The starting design was an antibody Fv lying across the strands and neighbouring loops of an N-acetyltransferase from Flavobacteriaceae. All structures and binding changes below were computed, and none was checked by measurement.

Target: MSLEIKKNDFLRQFETKIEDCLIKLEYSEQAKNIFLTRFEIHKSLPAEKYQDLFIKLVLDQLAEEEHKVVPTCPKVAAFFKKHRAEYKHLLPAGITL

Starting design: VH: EVQLVQSGAEVKKPGESLKISCKGSGYTFTDHWIGWVRQMPGKGLEWMGFIIPLISYANYAPSFQGQVTISADKSISTAYLQWSSLKASDTAMYYCARVLKYHRGITLDSWGQGTLVTVSS VL: DIQMTQSPSSLSASVGDRVTITCRASQSINNELAWYQQKPGKAPKLLIYAASTLQSGVPSRFSGSGSGTDFTLTISSLQPEDFATYYCQQTFTYPSTFGQGTKVEIK

The two are predicted to dock like this:
Amino acid sequence: MSLEIKKNDFLRQFETKIEDCLIKLEYSEQAKNIFLTRFEIHKSLPAEKYQDLFIKLVLDQLAEEEHKVVPTCPKVAAFFKKHRAEYKHLLPAGITL
Amino acid sequence: EVQLVQSGAEVKKPGESLKISCKGSGYTFTDHWIGWVRQMPGKGLEWMGFIIPLISYANYAPSFQGQVTISADKSISTAYLQWSSLKASDTAMYYCARVLKYHRGITLDSWGQGTLVTVSS
Amino acid sequence: DIQMTQSPSSLSASVGDRVTITCRASQSINNELAWYQQKPGKAPKLLIYAASTLQSGVPSRFSGSGSGTDFTLTISSLQPEDFATYYCQQTFTYPSTFGQGTKVEIK
Repeated sequence: MSLEIKKNDFLRQFETKIEDCLIKLEYSEQAKNIFLTRFEIHKSLPAEKYQDLFIKLVLDQLAEEEHKVVPTCPKVAAFFKKHRAEYKHLLPAGITL
Repeated sequence: EVQLVQSGAEVKKPGESLKISCKGSGYTFTDHWIGWVRQMPGKGLEWMGFIIPLISYANYAPSFQGQVTISADKSISTAYLQWSSLKASDTAMYYCARVLKYHRGITLDSWGQGTLVTVSS
Repeated sequence: DIQMTQSPSSLSASVGDRVTITCRASQSINNELAWYQQKPGKAPKLLIYAASTLQSGVPSRFSGSGSGTDFTLTISSLQPEDFATYYCQQTFTYPSTFGQGTKVEIK
């Protein structure tokens, strides 16, 4: 399954729409660090189907851009914990999950 | 009721170490960041930095980088501000404050009572 | 770093007056601005966040407006308990920064 992820620089969020229902992940930046701060999914969408897929696609895009990721959102932190081997390289040194 | 309770006032000499604490209650501690704010006598508020207890990530304002250590122990819902070697210029009131949930922008919605640190020879 | 400049640095006003304090950011911060009240010997208290959202429990005589670089805190009818120093804070980027403060004295 493929989602088109839009990076909205004005609102500082990654977003996609599925049948007009929004999924978004707010961010902030400091140098090469991207803080992923707040995940929201429209309540009509099944989170079990879309949450991890959306987070994965955002992280894959950030990896291609050589960013480090600070997962301040609990849902993103949980994703890193579940997929540690694949995504641990994105984390700055000293982060514990 | 959300509360941040800080450790008591300290009187120290230059060169001594110090670790002050900020204990949060009435909310899920790991859902929020904790910021530290300095106020020197008769002066305004200065942002020092924050800790994200969930992931043990500390961030510092440039003038405080390397000058203090910000940390947390989430098992006891407590954040810390620490000096390895105090200077007289560290004399100030130090506040901890809770960052509003899910805001990336460091809005401080609940404040501790402050810890007065006096450093004099 | 984003500089926050408050104006005036101090003012004296009478009970019942409309008081206006301004805060200017050195670059656009959208609506990411908070206002705090600090009474002598006390911790600051959040009044307003997101430029215009009133924190729970704050009297309705306090209001905030602005976006971009220019922001205003208004006290519609000053009360004796409003004697305090007021600070703005940009919450847009790291490091966060405070204005220098505005001291409000009651005549």

Binder residues are marked HC (heavy chain) or LC (light chain), and unmarked residues belong to the target. Numbering is sequential along each chain.

CDR-H2 covered a hydrophobic patch including Phe35, Val70 and Ile95. CDR-H3, CDR-L1 and CDR-L3 converged on Arg12, and both chains reached Gln30. Each trial was compared with the parent, meaning the best design so far.

## Trial 1: HC 57 and LC 95

Phenylalanine went in place of HC Tyr57, which lay against Phe35, Val70 and Ile95, and aspartate in place of LC Pro95, which had no steady contact. This binder was predicted to engage the target about as tightly as the parent, which stayed. HC Phe57 added Pro92 and LC Asp95 hydrogen-bonded to Gln30, but lost contacts with Pro71, Thr72 and Arg38 may have offset that.

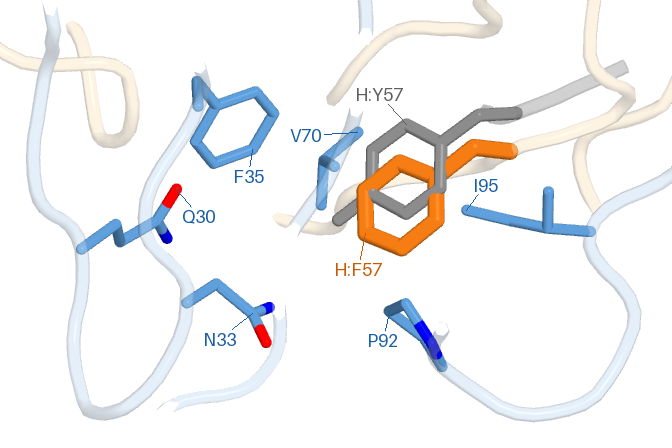
Phenylalanine (orange) in place of HC Tyr57 (gray), with target residues including Phe35 and Pro92 in blue. Only one of the repeated predictions is pictured each time, with dashes for its possible hydrogen bonds; the text goes by what most predictions agree on, which may be fewer bonds.

## Trial 2: HC 59 and LC 95

Threonine in place of HC Asn59, which hydrogen-bonded to Gln30, accompanied aspartate in place of LC Pro95. With both, the modelled complex seemed more tightly bound, and it became the parent. Each new side chain nestled against Gln30 and hydrogen-bonded to it. The HC Tyr60 backbone also bonded to Gln30, and LC Asp95 to the Ala31 backbone. This polar network probably helped, though neither swap was isolated.

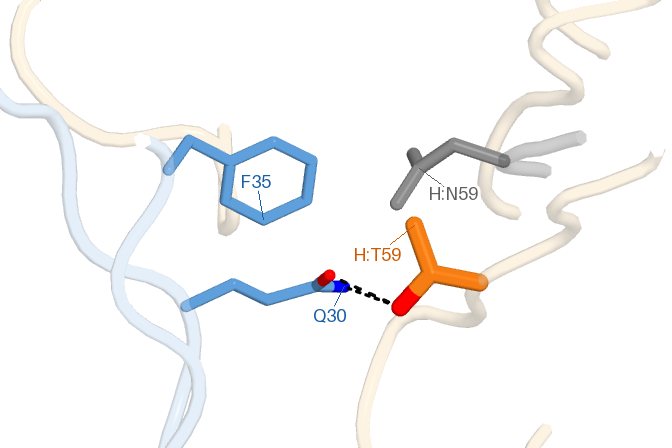
Threonine in place of HC Asn59, near Gln30 and Phe35.

## Trial 3: LC 30 and LC 94

Leucine went in place of LC Asn30, which touched Phe10 and bonded to its backbone, and valine in place of LC Tyr94, which touched Ser28 and Phe35 and shared a backbone hydrogen bond with Glu29. The variant gave a predicted affinity loss. LC Leu30 still touched Phe10 and LC Val94 met Gln30 and Phe35, but both hydrogen bonds disappeared, a plausible cost.

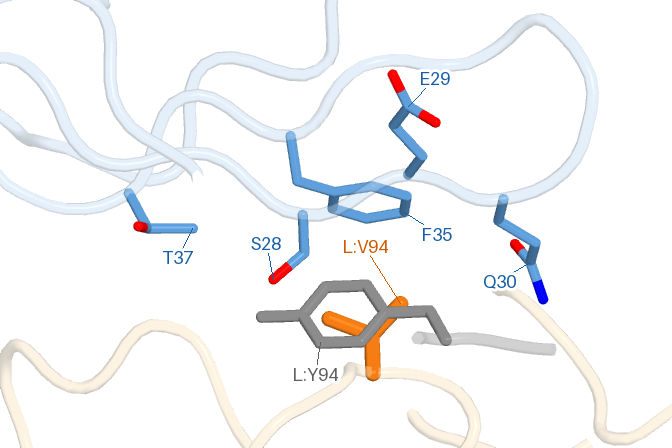
Valine in place of LC Tyr94, near Ser28, Glu29 and Phe35.

## Trial 4: HC 59

Leucine went in place of HC Thr59, a hydrogen-bond partner of Gln30. This binder was predicted to engage less tightly than the parent. The leucine met Phe35 instead, and HC Tyr60 also lost its bond to Gln30. Extra hydrophobic contact apparently could not pay for the disrupted polar network.

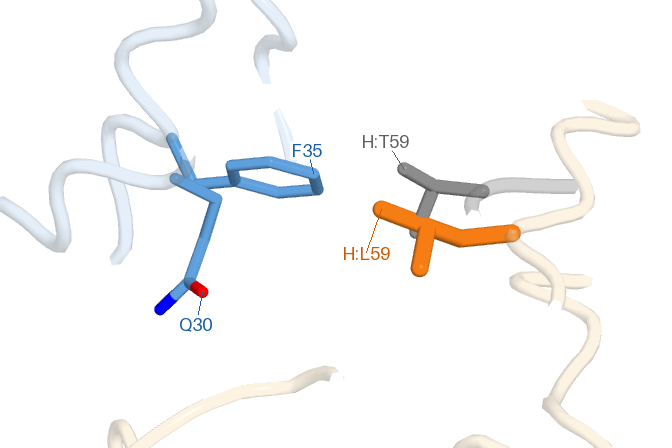
Leucine in place of HC Thr59, near Gln30 and Phe35.

## Trial 5: HC 104

Aspartate went in place of HC Arg104, which bonded to the backbones of Leu11, Arg12 and Tyr27 and formed a salt bridge with Glu26. With this swap, the modelled complex seemed far more loosely bound. No reliable pose emerged. Despite the positive Arg12 nearby, aspartate was probably a poor fit: it is short, cannot donate those hydrogen bonds and would repel Glu26.

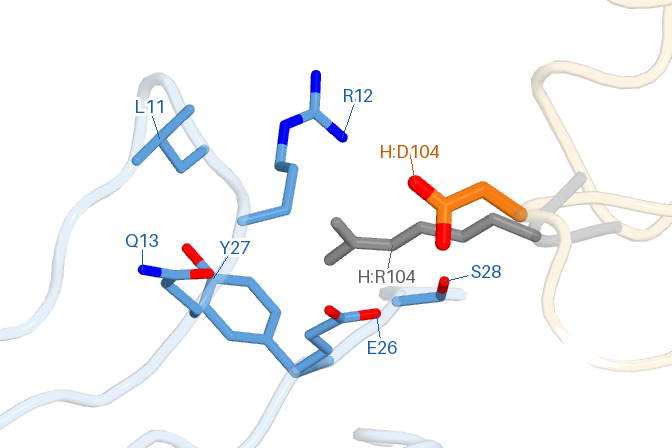
Aspartate in place of HC Arg104, with Leu11, Arg12 and Glu26.

## Trial 6: HC 57 and LC 95

Leucine went in place of HC Tyr57, which covered the hydrophobic patch and now bonded to Asn33, and glutamate in place of LC Asp95, which held Gln30 and Ala31. The variant showed a large predicted affinity loss. It could not be placed with confidence, so the missing ring, the longer acid or both could have been responsible.

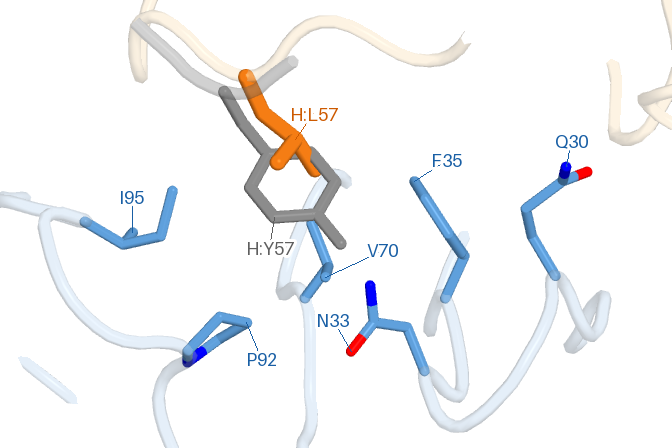
Leucine in place of HC Tyr57, with Asn33, Phe35 and Val70.

## Trial 7: LC 30 and LC 94

Valine went in place of LC Asn30, against Phe10, and leucine in place of LC Tyr94, against Ser28 and Phe35. This binder was predicted to hold the target less tightly than the parent. LC Val30 had no steady contact, while LC Leu94 kept its neighbours but lost the Glu29 bond. As in trial 3, aliphatic replacements shed hydrogen bonds, which may explain the result.

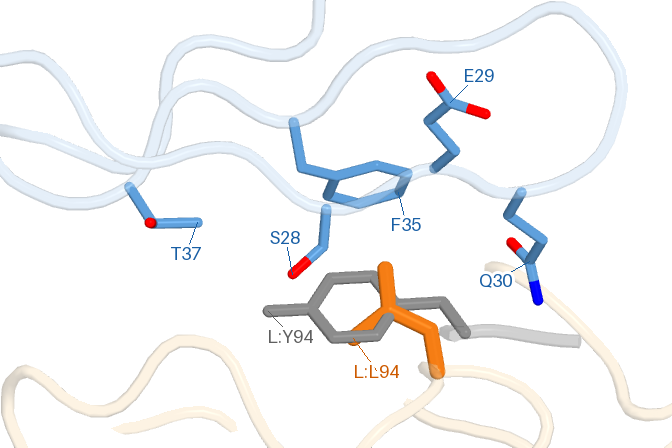
Leucine in place of LC Tyr94, near Ser28, Gln30 and Phe35.

## Trial 8: LC 92

Leucine went in place of LC Phe92, which leaned on Arg12 and bonded to it through its own backbone. The modelled complex seemed about as tightly bound, so the parent stayed. The leucine's backbone bonded to Gln30 instead. New heavy-chain contacts with Arg38, Pro71 and Pro74 may have balanced the losses.

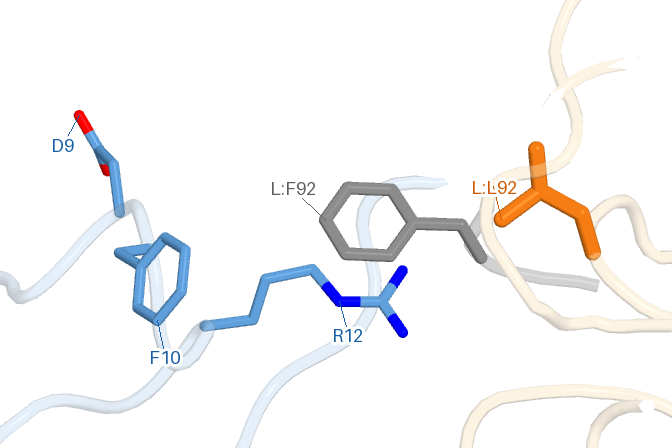
Leucine in place of LC Phe92, near Phe10 and Arg12.

## Trial 9: HC 52

Tryptophan went in place of HC Ile52, which only grazed Phe35, Val70 and Thr72. The variant brought a large predicted affinity loss. There was no trustworthy pose to inspect, but the indole was probably too bulky. Light contact need not mean spare room.

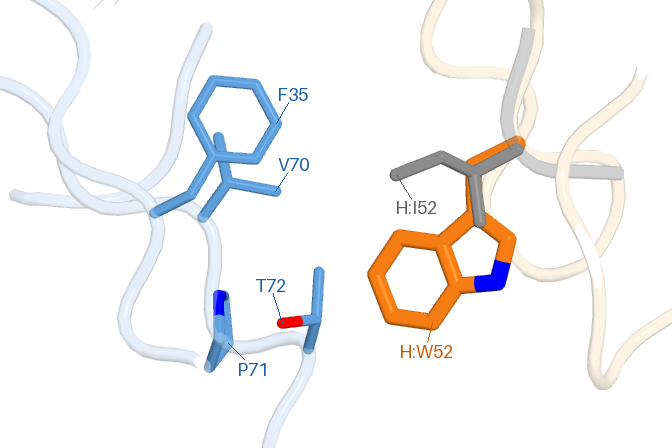
Tryptophan in place of HC Ile52, with Phe35, Val70 and Thr72.

## Trial 10: HC 50

Aspartate went in place of HC Phe50, which rested on Phe35. This binder was predicted to engage less tightly than the parent. The aspartate found no steady partner, and HC Thr59 and HC Tyr60 let go of Gln30. Trading a ring for a charge probably unsettled both the hydrophobic patch and its polar edge.

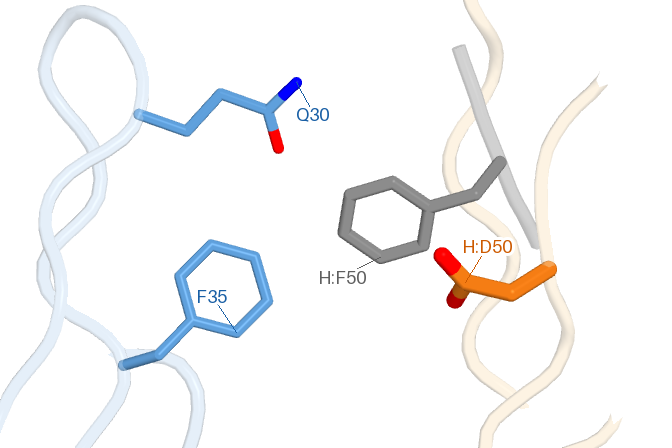
Aspartate in place of HC Phe50, near Gln30 and Phe35.

## Trial 11: HC 57

Phenylalanine went in place of HC Tyr57, which bonded to Asn33 and touched Phe35, Val70, Pro92 and Ile95. With this swap alone, the modelled complex seemed more tightly bound, and it became the parent. The ring kept its hydrophobic partners and gave up Asn33, suggesting that the hydroxyl cost more to bury than its bond repaid. Trial 1 had tied with this swap, but in a different combination that lacked HC Thr59.

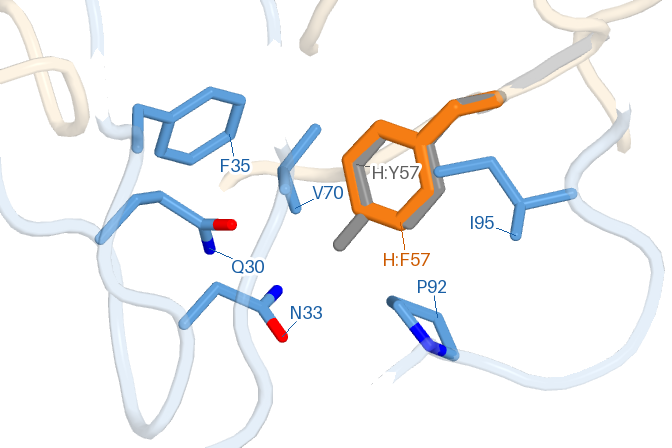
Phenylalanine in place of HC Tyr57, near Asn33, Phe35 and Pro92.

## Trial 12: HC 57

Leucine went in place of HC Phe57, on that same patch. The result was a large predicted affinity loss. Leucine still touched Phe35, Val70 and Ile95 but missed Pro92, and HC Thr59 lost its bond to Gln30. The site apparently needed a ring's breadth as well as hydrophobicity, which also fits trial 6.

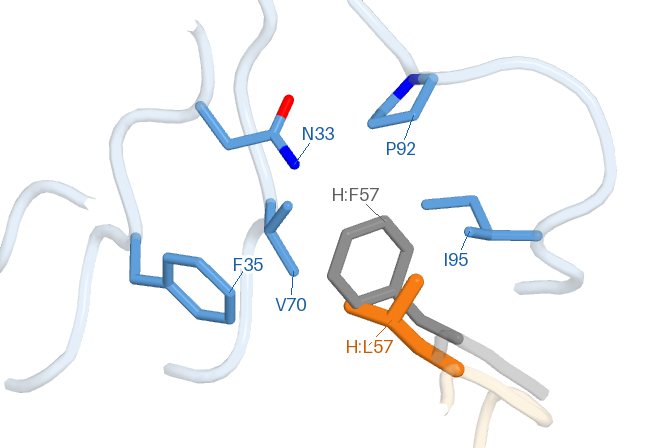
Leucine in place of HC Phe57, near Phe35, Pro92 and Ile95.

## Trial 13: HC 55 and LC 30

Histidine went in place of HC Ile55, which lay along Ile95 and Thr96, and leucine in place of LC Asn30, the partner of Phe10. This binder was predicted to engage less tightly than the parent. Histidine added hydrogen bonding to Thr96, but LC Leu30 lacked the Phe10 backbone bond and LC Glu32 lost its salt bridge with Arg12. Either swap could have caused the decline.

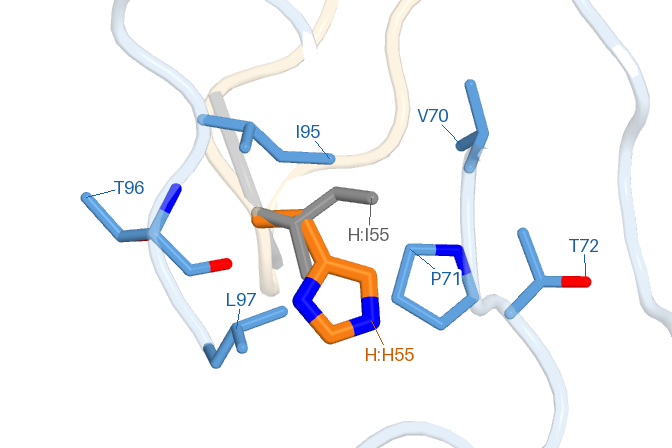
Histidine in place of HC Ile55, near Ile95, Thr96 and Leu97.

## Trial 14: LC 30 and LC 32

Glutamine went in place of LC Asn30, bonded to Phe10, and tyrosine in place of LC Glu32, salt-bridged to Arg12. With both, the modelled complex seemed more tightly bound, and it became the parent. LC Gln30 preserved the Phe10 packing and backbone bond, while LC Tyr32 merely brushed Arg12. These contacts do not explain the gain, but the salt bridge appeared dispensable.

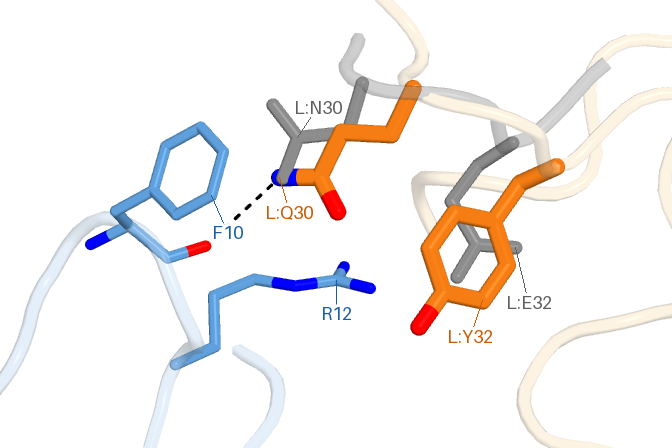
Glutamine in place of LC Asn30 and tyrosine in place of LC Glu32, near Phe10 and Arg12.

## Trial 15: HC 104 and LC 30

Lysine went in place of HC Arg104, which linked Leu11, Arg12, Glu26 and Tyr27, and asparagine in place of LC Gln30, against Phe10. The variant gave a large predicted affinity loss. Lysine kept only the Leu11 bond and packing against Glu26, and LC Asn30 hardly reached Phe10. Charge alone probably could not replace arginine's branched set of hydrogen-bond donors, though the light-chain swap may have contributed.

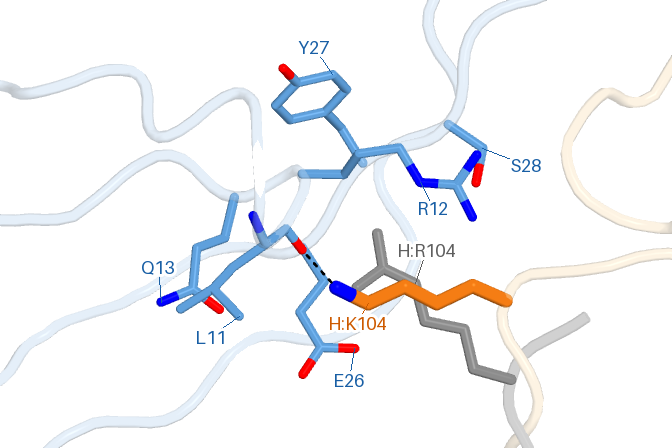
Lysine in place of HC Arg104, near Leu11, Glu26 and Tyr27.

## Trial 16: HC 55 and HC 104

Asparagine went in place of HC Ile55, which touched Ile95, Thr96 and Leu97, and phenylalanine in place of HC Arg104, against Arg12 and Glu26. This binder was predicted to engage far less tightly than the parent. It adopted a different pose, with HC Asn55 bonded to the Ala63 backbone and HC Phe104 against Ser2. Altering both footholds probably made the original site untenable.

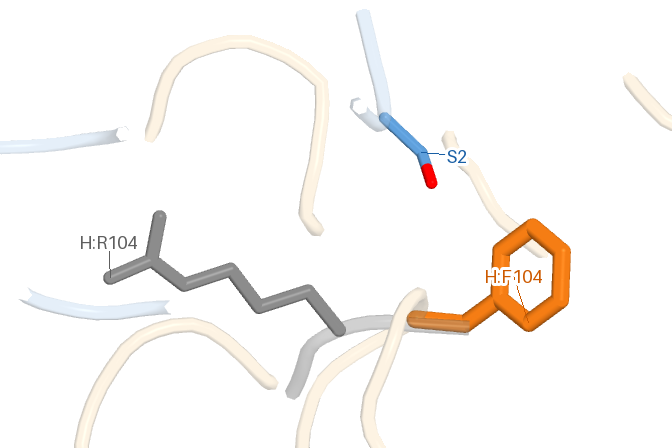
Phenylalanine in place of HC Arg104, near Ser2, with the parent laid onto the new pose.

## What the predictions favor

The best design came from trial 14. It had a confidently modelled interface and was predicted to bind far better than the start, carrying HC Phe57, HC Thr59, LC Gln30, LC Tyr32 and LC Asp95.

Final design: VH: EVQLVQSGAEVKKPGESLKISCKGSGYTFTDHWIGWVRQMPGKGLEWMGFIIPLISFATYAPSFQGQVTISADKSISTAYLQWSSLKASDTAMYYCARVLKYHRGITLDSWGQGTLVTVSS VL: DIQMTQSPSSLSASVGDRVTITCRASQSIQNYLAWYQQKPGKAPKLLIYAASTLQSGVPSRFSGSGSGTDFTLTISSLQPEDFATYYCQQTFTYDSTFGQGTKVEIK

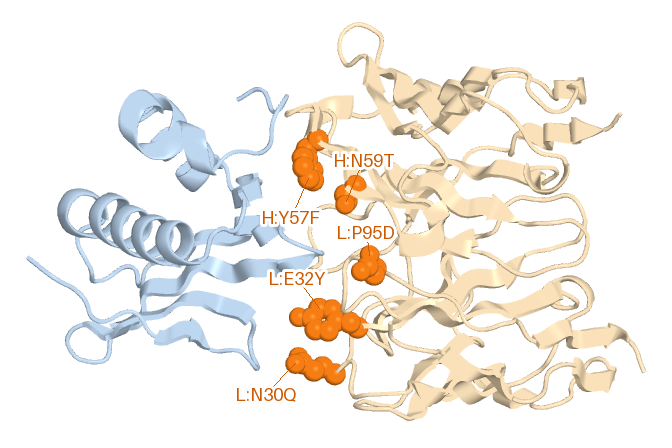
The final complex, with the target pale blue, the binder pale orange and the changed side chains as orange spheres.

On the hydrophobic patch around Phe35, the predictions favor phenylalanines at HC 50 and HC 57, supported by isoleucines at HC 52 and HC 55. Around the target's Gln30 they favor compact polar side chains, HC Thr59 together with LC Asp95. Arginine suits HC 104, where it reaches both Glu26 and the nearby backbone. Paired swaps more tentatively support an amide at LC 30 and tyrosine at LC 94, while LC 92 tolerates leucine and LC 32 need not be acidic.

The predictions argue against replacing HC Arg104, removing the ring at HC 57, crowding HC 52 with tryptophan, putting an acid at HC 50, or trading the hydrogen-bonding side chains beside Gln30 and Phe10 for aliphatic ones.